Scientist: The target is a Bacillus holin, or possibly one domain of it: MIEITVMIGIVVGLSQIGKTIGLQTKYVPLLNLTLGIMLGVLFLDGDTKANVFQGIIIGVLVQKIYKTWTY

The starting nanobody, numbered sequentially, is: QVQLQESGGGLVQAGDSLRLSCTTSGSTSGLLVMGWFRQAPGEEREFGASIFPLGVTNYADSVKGRFTISRDNAKNTVYLQMNSLKAEDTAVYYCAAKYLTNVLSAEPETYWGQGTQVTVSS

A model of the two together, with the target as the first chain:
């Protein structure tokens, strides 16, 4: 079982890679949300609806902290 | 209850290096991110550097290449290595940490240290 805090680290890291290779900043929120949902579905140990819901929350959490803690 | 203890601040000359430390007194369970913010007199507190799980680091443009954030999980300590210091780096440096206590609420708690003064003279 992967901890949710580690999943947040993965999403932040992948989003940084996206920006480094040229992804425009306006698409980063979509990337954060998409990655959160994918990780939720793939790695959380609940039913599909719960996993998607928690994945959305992961994506939203990343987006809320991204601007302040990643610049 | 989580407490953050900063150390390592002081007065240095431009071009010098300084290493800040921040030790947590709490569990790492739920820890999302640790980092350093700074506030110069008369300015808003600004982001300096952060470290996420798996060692993912981020830096403000003004310090990128000069500052390095690292973490020693065995000591629950985060370091900020500040090299090539400039007068504009003079500020109170705050350690901060965000903890996730309930993922469903999406409201991570933020804890702040008391701050340590870094003064860079020419």
């Amino acid at each position: 079982m992967i901890e949710i805090t580690v999943m947040i680290g993965i999403v932040v890291g992948l989003s940084q890679i996206g920006k480094t290779i040229g992804l425009q900043t306006k698409y980063v929120p979509l990337l954060n949300l998409t990655l959160g949902i994918m990780l939720g579905v793939l790695f959380l140990d609940g039913d599909t609806k719960a996993n998607v819901f928690q994945g959305i929350i992961i994506g939203v959490l990343v987006q809320k902290i991204y601007k302040t803690w990643t610049y | 209850q989580v407490q953050l203890q900063e150390s390592g601040g002081g007065l240095v000359q431009a071009g010098d290096s300084l290493r800040l430390s921040c030790t947590t007194s709490g569990s790492t369970s739920g820890l999302l991110v640790m980092g350093w913010f700074r506030q110069a007199p008369g300015e808003e507190r600004e982001f300096g550097a952060s470290i996420f799980p798996l060692g993912v680091t981020n830096y403000a443009d003004s310090v990128k290449g000069r500052f390095t954030i690292s973490r020693d999980n065995a000591k629950n300590t985060v370091y900020l290595q500040m090299n090539s210091l400039k007068a504009e780096d003079t500020a109170v440096y705050y350690c901060a940490a965000k903890y996730l206590t309930n993922v469903l609420s999406a409201e991570p708690e933020t804890y702040w240290g008391q701050g340590t003064q870094v003064t860079v003279s020419s």

Colleague: All structures and binding effects here are evaluated in silico, not measured.

Scientist: What does F52L/Y59G do?

Colleague: It underperforms the starting design in silico. In CDR2, F52 rests against the target's V12, I65, W69 and T70, while Y59 grazes its Y71. The variant has no reliable pose. Leucine may fill the ring's space poorly, but either mutation could be responsible.

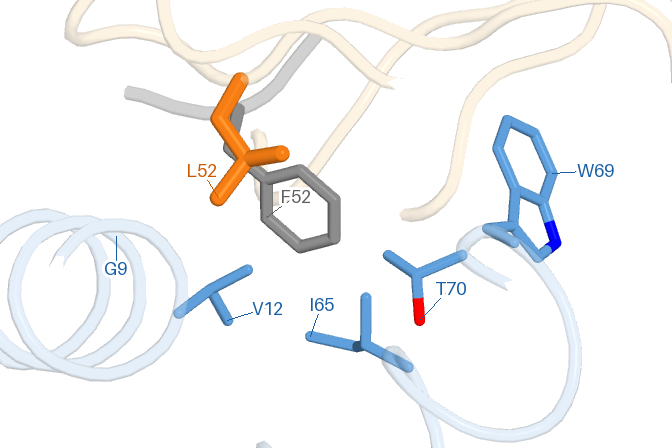
F52L near target V12, I65, W69 and T70, with the old side chain gray, the new orange and the target blue. The close-ups each come from a single predicted structure, whose polar contacts are dashed; a bond that most other predictions lack is treated as absent in the text.

Scientist: And G35L/N58Y?

Colleague: That is a far poorer predicted binder, with an uncertain pose. G35 in CDR1 lies just beside target W69, and N58 in CDR2 hydrogen-bonds to target Q16 and touches T70. Crowding the tryptophan or losing that bond could each hurt.

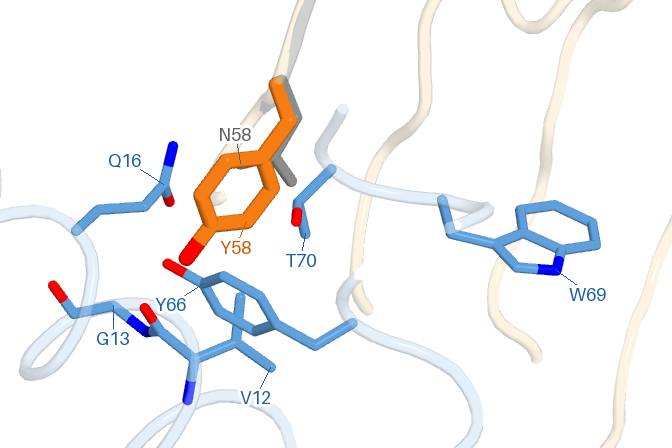
N58Y laid onto the earlier pose, near target Q16, W69 and T70.

Scientist: What about V103F/L104Y in CDR3?

Colleague: It outperforms the start in silico and becomes the current lead. V103 meets only target I4, whereas phenylalanine also reaches Q54, I57, I58 and L61. L104 skims target F53 and I57; tyrosine settles against both and hydrogen-bonds to Q54. Larger rings seem to suit this mostly hydrophobic helical surface, though this design cannot divide the credit.

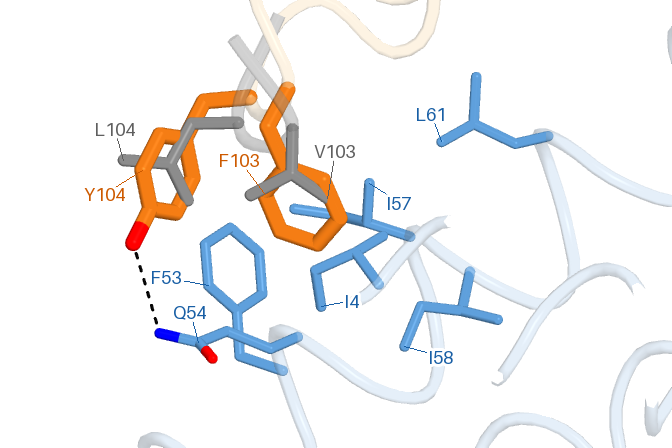
V103F/L104Y with target I4, F53, Q54, I57, I58 and L61.

Scientist: How does G30V/L54M compare?

Colleague: It is a poorer predicted binder than the current lead. CDR1 position 30 only brushes target T5 either way. Methionine in CDR2 keeps leucine's contacts with target V6 and I10 and touches G9, but the binder's P53, V56 and K98 lose contact with G9, G13 and I65, respectively. Which mutation causes that is unclear.

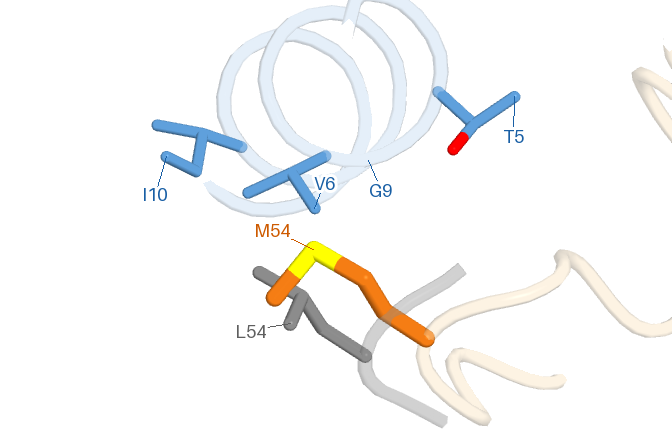
L54M with target T5, V6, G9 and I10.

Scientist: What happens with K98D?

Colleague: This design outperforms in silico and takes over as the current lead. The CDR3 lysine lies against target I65 and W69. Aspartate gives up I65 but stays against W69 and hydrogen-bonds to it, plausibly accepting from the indole NH, which lysine cannot do. The binder's F52 also regains contact with W69.

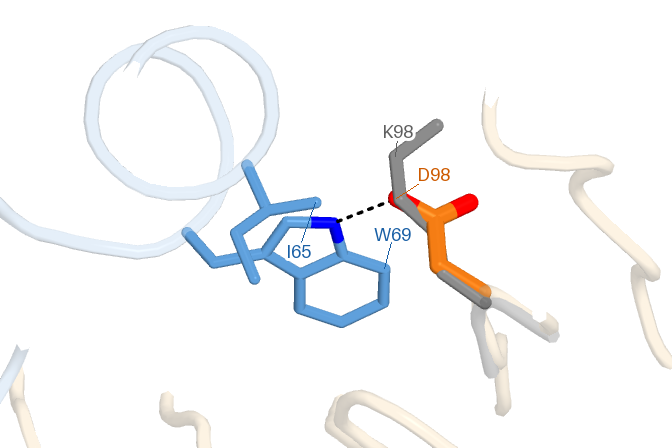
K98D with target I65 and W69.

Scientist: And its neighbor, A97M?

Colleague: It underperforms badly in silico. The alanine hardly contacts target W69, and methionine leaves no dependable pose. This side chain usually faces into the nanobody, so extra bulk may disturb the base of CDR3.

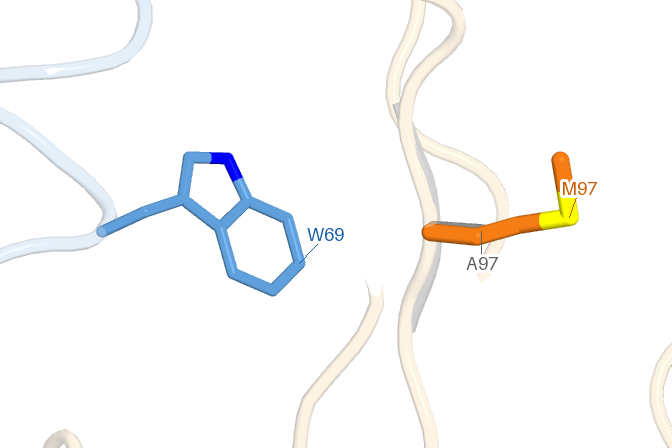
A97M laid onto the earlier pose, near target W69.

Scientist: What does the charge reversal E107K do?

Colleague: Predicted binding is essentially unchanged, so the current lead stays. E107 in CDR3 forms a salt bridge with target K64, while lysine merely brushes L61 and K64. The bridge apparently contributes little.

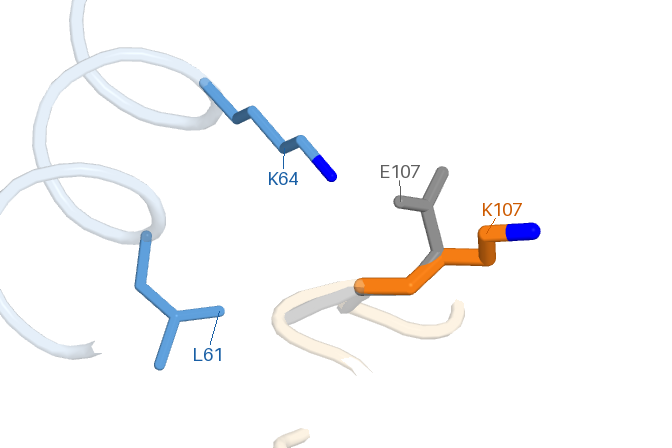
E107K with target L61 and K64.

Scientist: And L54Q?

Colleague: It performs about the same in silico and is not kept. Leucine sits against target V6, G9 and I10, which glutamine only skims. The binder's P53 loses contacts too, while L32 gains target T5. Close hydrophobic contact at 54 seems dispensable.

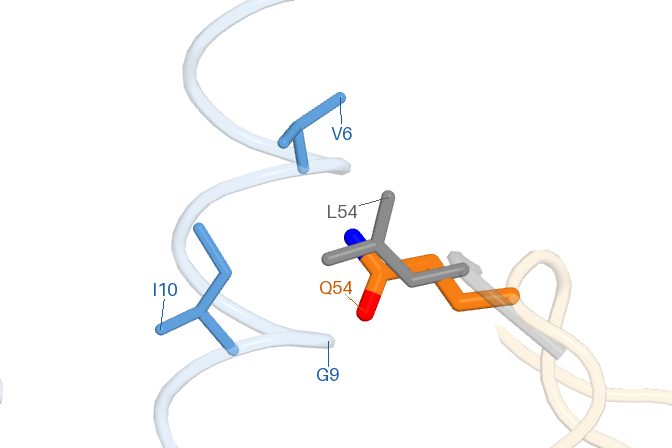
L54Q with target V6, G9 and I10.

Scientist: How does V33S/F103S fare?

Colleague: The pair makes a poorer predicted binder. CDR1 position 33 touches target W69 with either side chain. S103 makes a backbone hydrogen bond to target Q54 but loses the ring's contacts with I4, I57 and I58, and the binder's Y104 slips off F53. That lost coverage is a likely cause, though V33S may contribute.

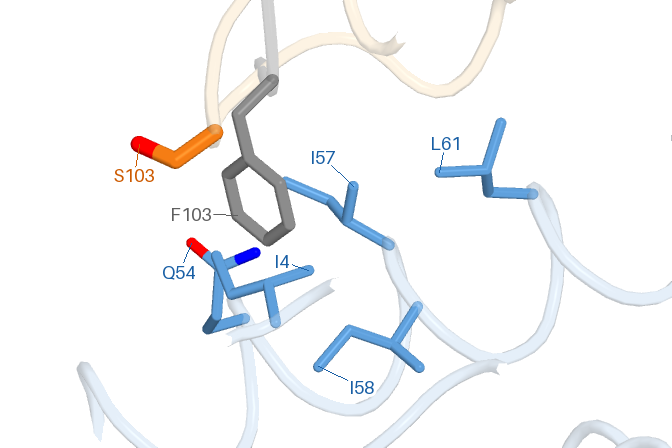
F103S with target I4, Q54, I57, I58 and L61.

Scientist: What about D98F?

Colleague: In silico it underperforms by a wide margin, and its pose is uncertain. Phenylalanine cannot make aspartate's hydrogen bond to target W69, and its rigid ring may not fit where even flexible lysine does.

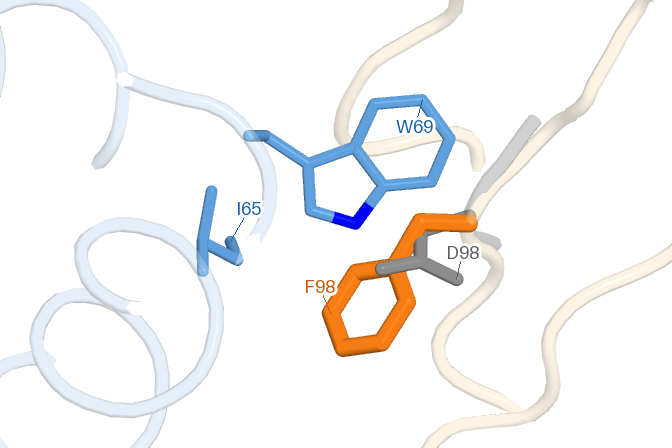
D98F with target I65 and W69.

Scientist: And P53A/P108K?

Colleague: That is a better predicted binder, and the new current lead. In CDR2, position 53 trades target T5 and G9 for V6. In CDR3, position 108 keeps target I65 but releases L61 and K64. The binder's F37 and A106 gain target T68 and L61, respectively, and E107 loses its salt bridge. Removing prolines may let the loops settle, but neither mutation is tested alone.

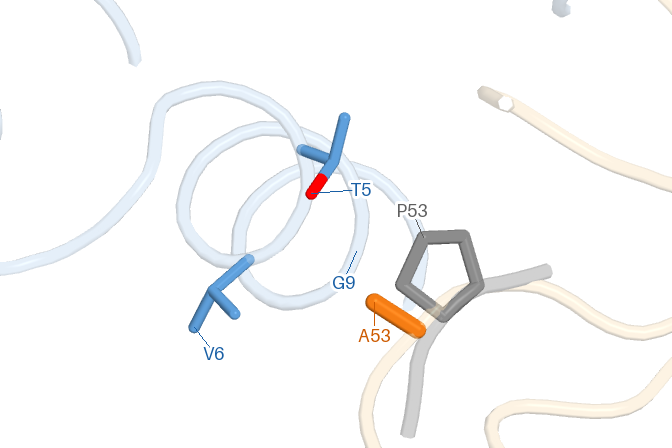
P53A with target T5, V6 and G9.

Scientist: What does L31I change?

Colleague: Predicted binding stays about level, so it is not adopted. Both isomers sit at the interface edge in CDR1, scarcely reaching target T5. The binder's L32 swaps target I65 for I8, and D98 picks up I65, with no apparent net benefit.

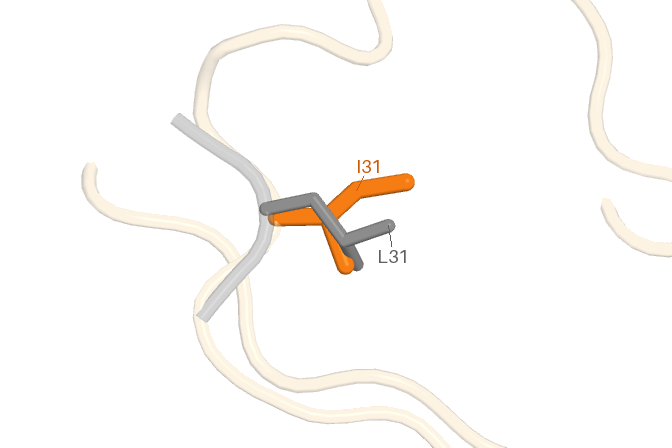
L31I, with no target residue close enough to be drawn.

Scientist: What about reverting with F103V?

Colleague: It underperforms in silico. Valine keeps target I4 but loses Q54, I57, I58 and L61, and the binder's Y104 again leaves F53. This isolates the phenylalanine's value: it appears both to cover the patch and to support its neighbor.

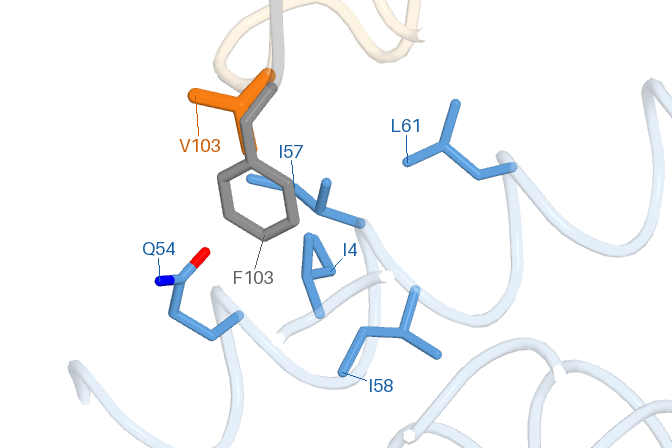
F103V with target I4, Q54, I57, I58 and L61.

Scientist: And G30E?

Colleague: Glutamate gives a better predicted binder, which becomes the current lead. Like glycine, it only grazes target T5, although the binder's D98 gains contact with I65. The local contacts do not explain the improvement.

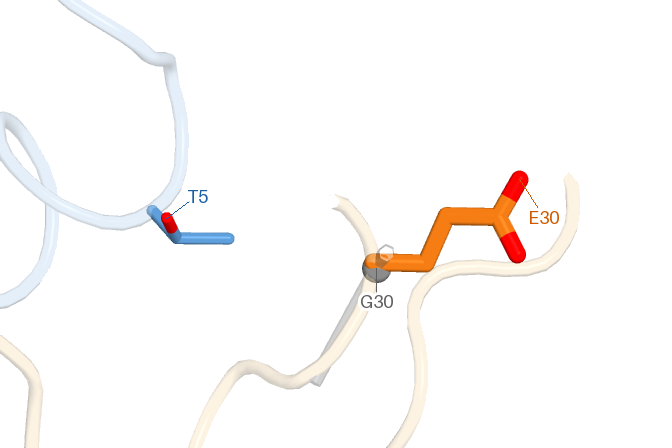
G30E with target T5.

Scientist: How does G35Y do?

Colleague: It is a much poorer predicted binder, without a trustworthy pose. Glycine only just touches target W69. Together with the design containing G35L, this suggests that a large side chain takes up room the tryptophan needs.

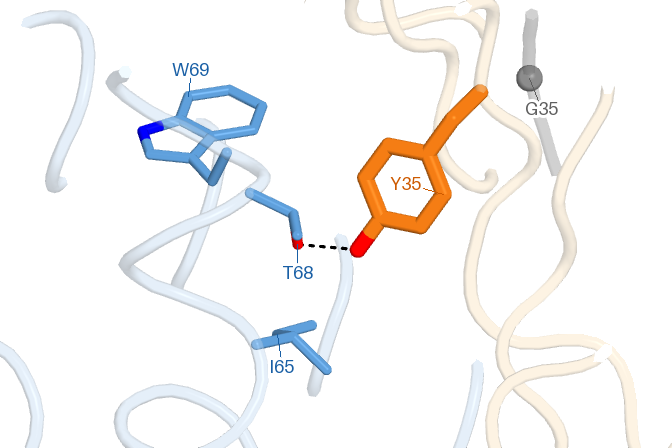
G35Y with target I65, T68 and W69.

Scientist: And S29T/F103L?

Colleague: That design underperforms heavily in silico. CDR1 position 29 loses its faint contact with target T5. L103 abandons target I4, Q54, I57 and I58, lying instead against L61 and I65 with a backbone hydrogen bond to K64. The binder's F37, F52 and D98 also lose contacts. Leucine may be unable to hold the loop in place, though S29T could share the blame.

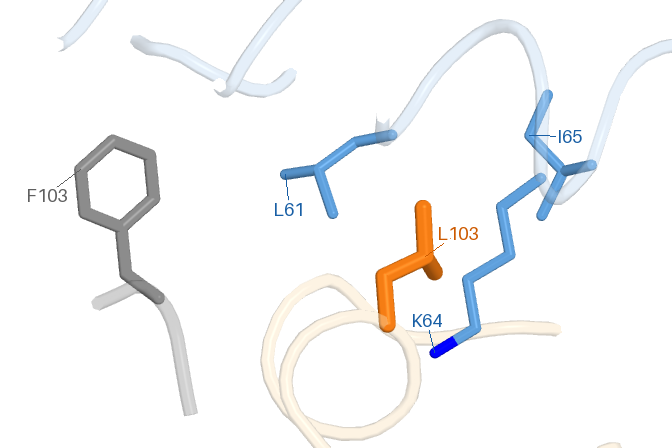
F103L with target L61, K64 and I65, the old binder laid onto the new pose.

Scientist: Which design is best overall?

Colleague: The current lead, G30E/P53A/K98D/V103F/L104Y/P108K, is a far better predicted binder than the start, with a confidently modelled interface. Its sequence is: QVQLQESGGGLVQAGDSLRLSCTTSGSTSELLVMGWFRQAPGEEREFGASIFALGVTNYADSVKGRFTISRDNAKNTVYLQMNSLKAEDTAVYYCAADYLTNFYSAEKETYWGQGTQVTVSS

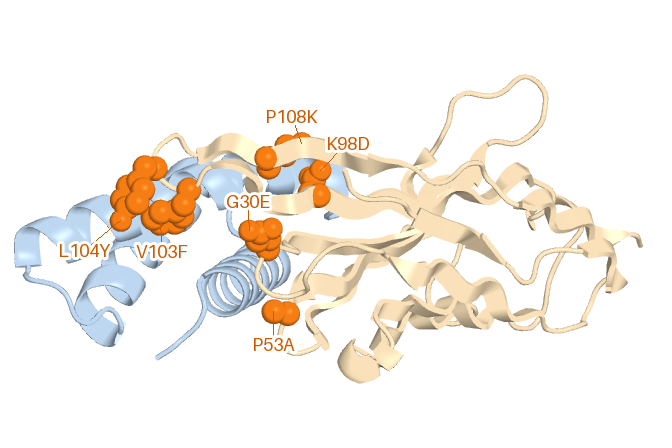
The whole final complex, target pale blue and binder pale orange, with side chains that differ from the start as orange spheres.

Scientist: So what does this target want from a binder?

Colleague: The predictions favor enclosing target W69 with the binder's V33, F37, F47, F52 and A96, plus hydrogen bonds from S50 to its backbone and from a small acceptor, aspartate, at 98. They also favor aromatics in CDR3: phenylalanine at 103 across target I4, I57, I58 and L61, beside tyrosine at 104 against F53 and Q54. The binder's N58 keeps its hydrogen bond to target Q16, though its value is not isolated.

Glutamate at binder position 30 and the paired A53 and K108 are favored for less clear reasons, while 31, 54 and 107 tolerate the single mutations tried. The predictions argue against bulk at 35 or 97, phenylalanine at 98, and giving up the ring at 103.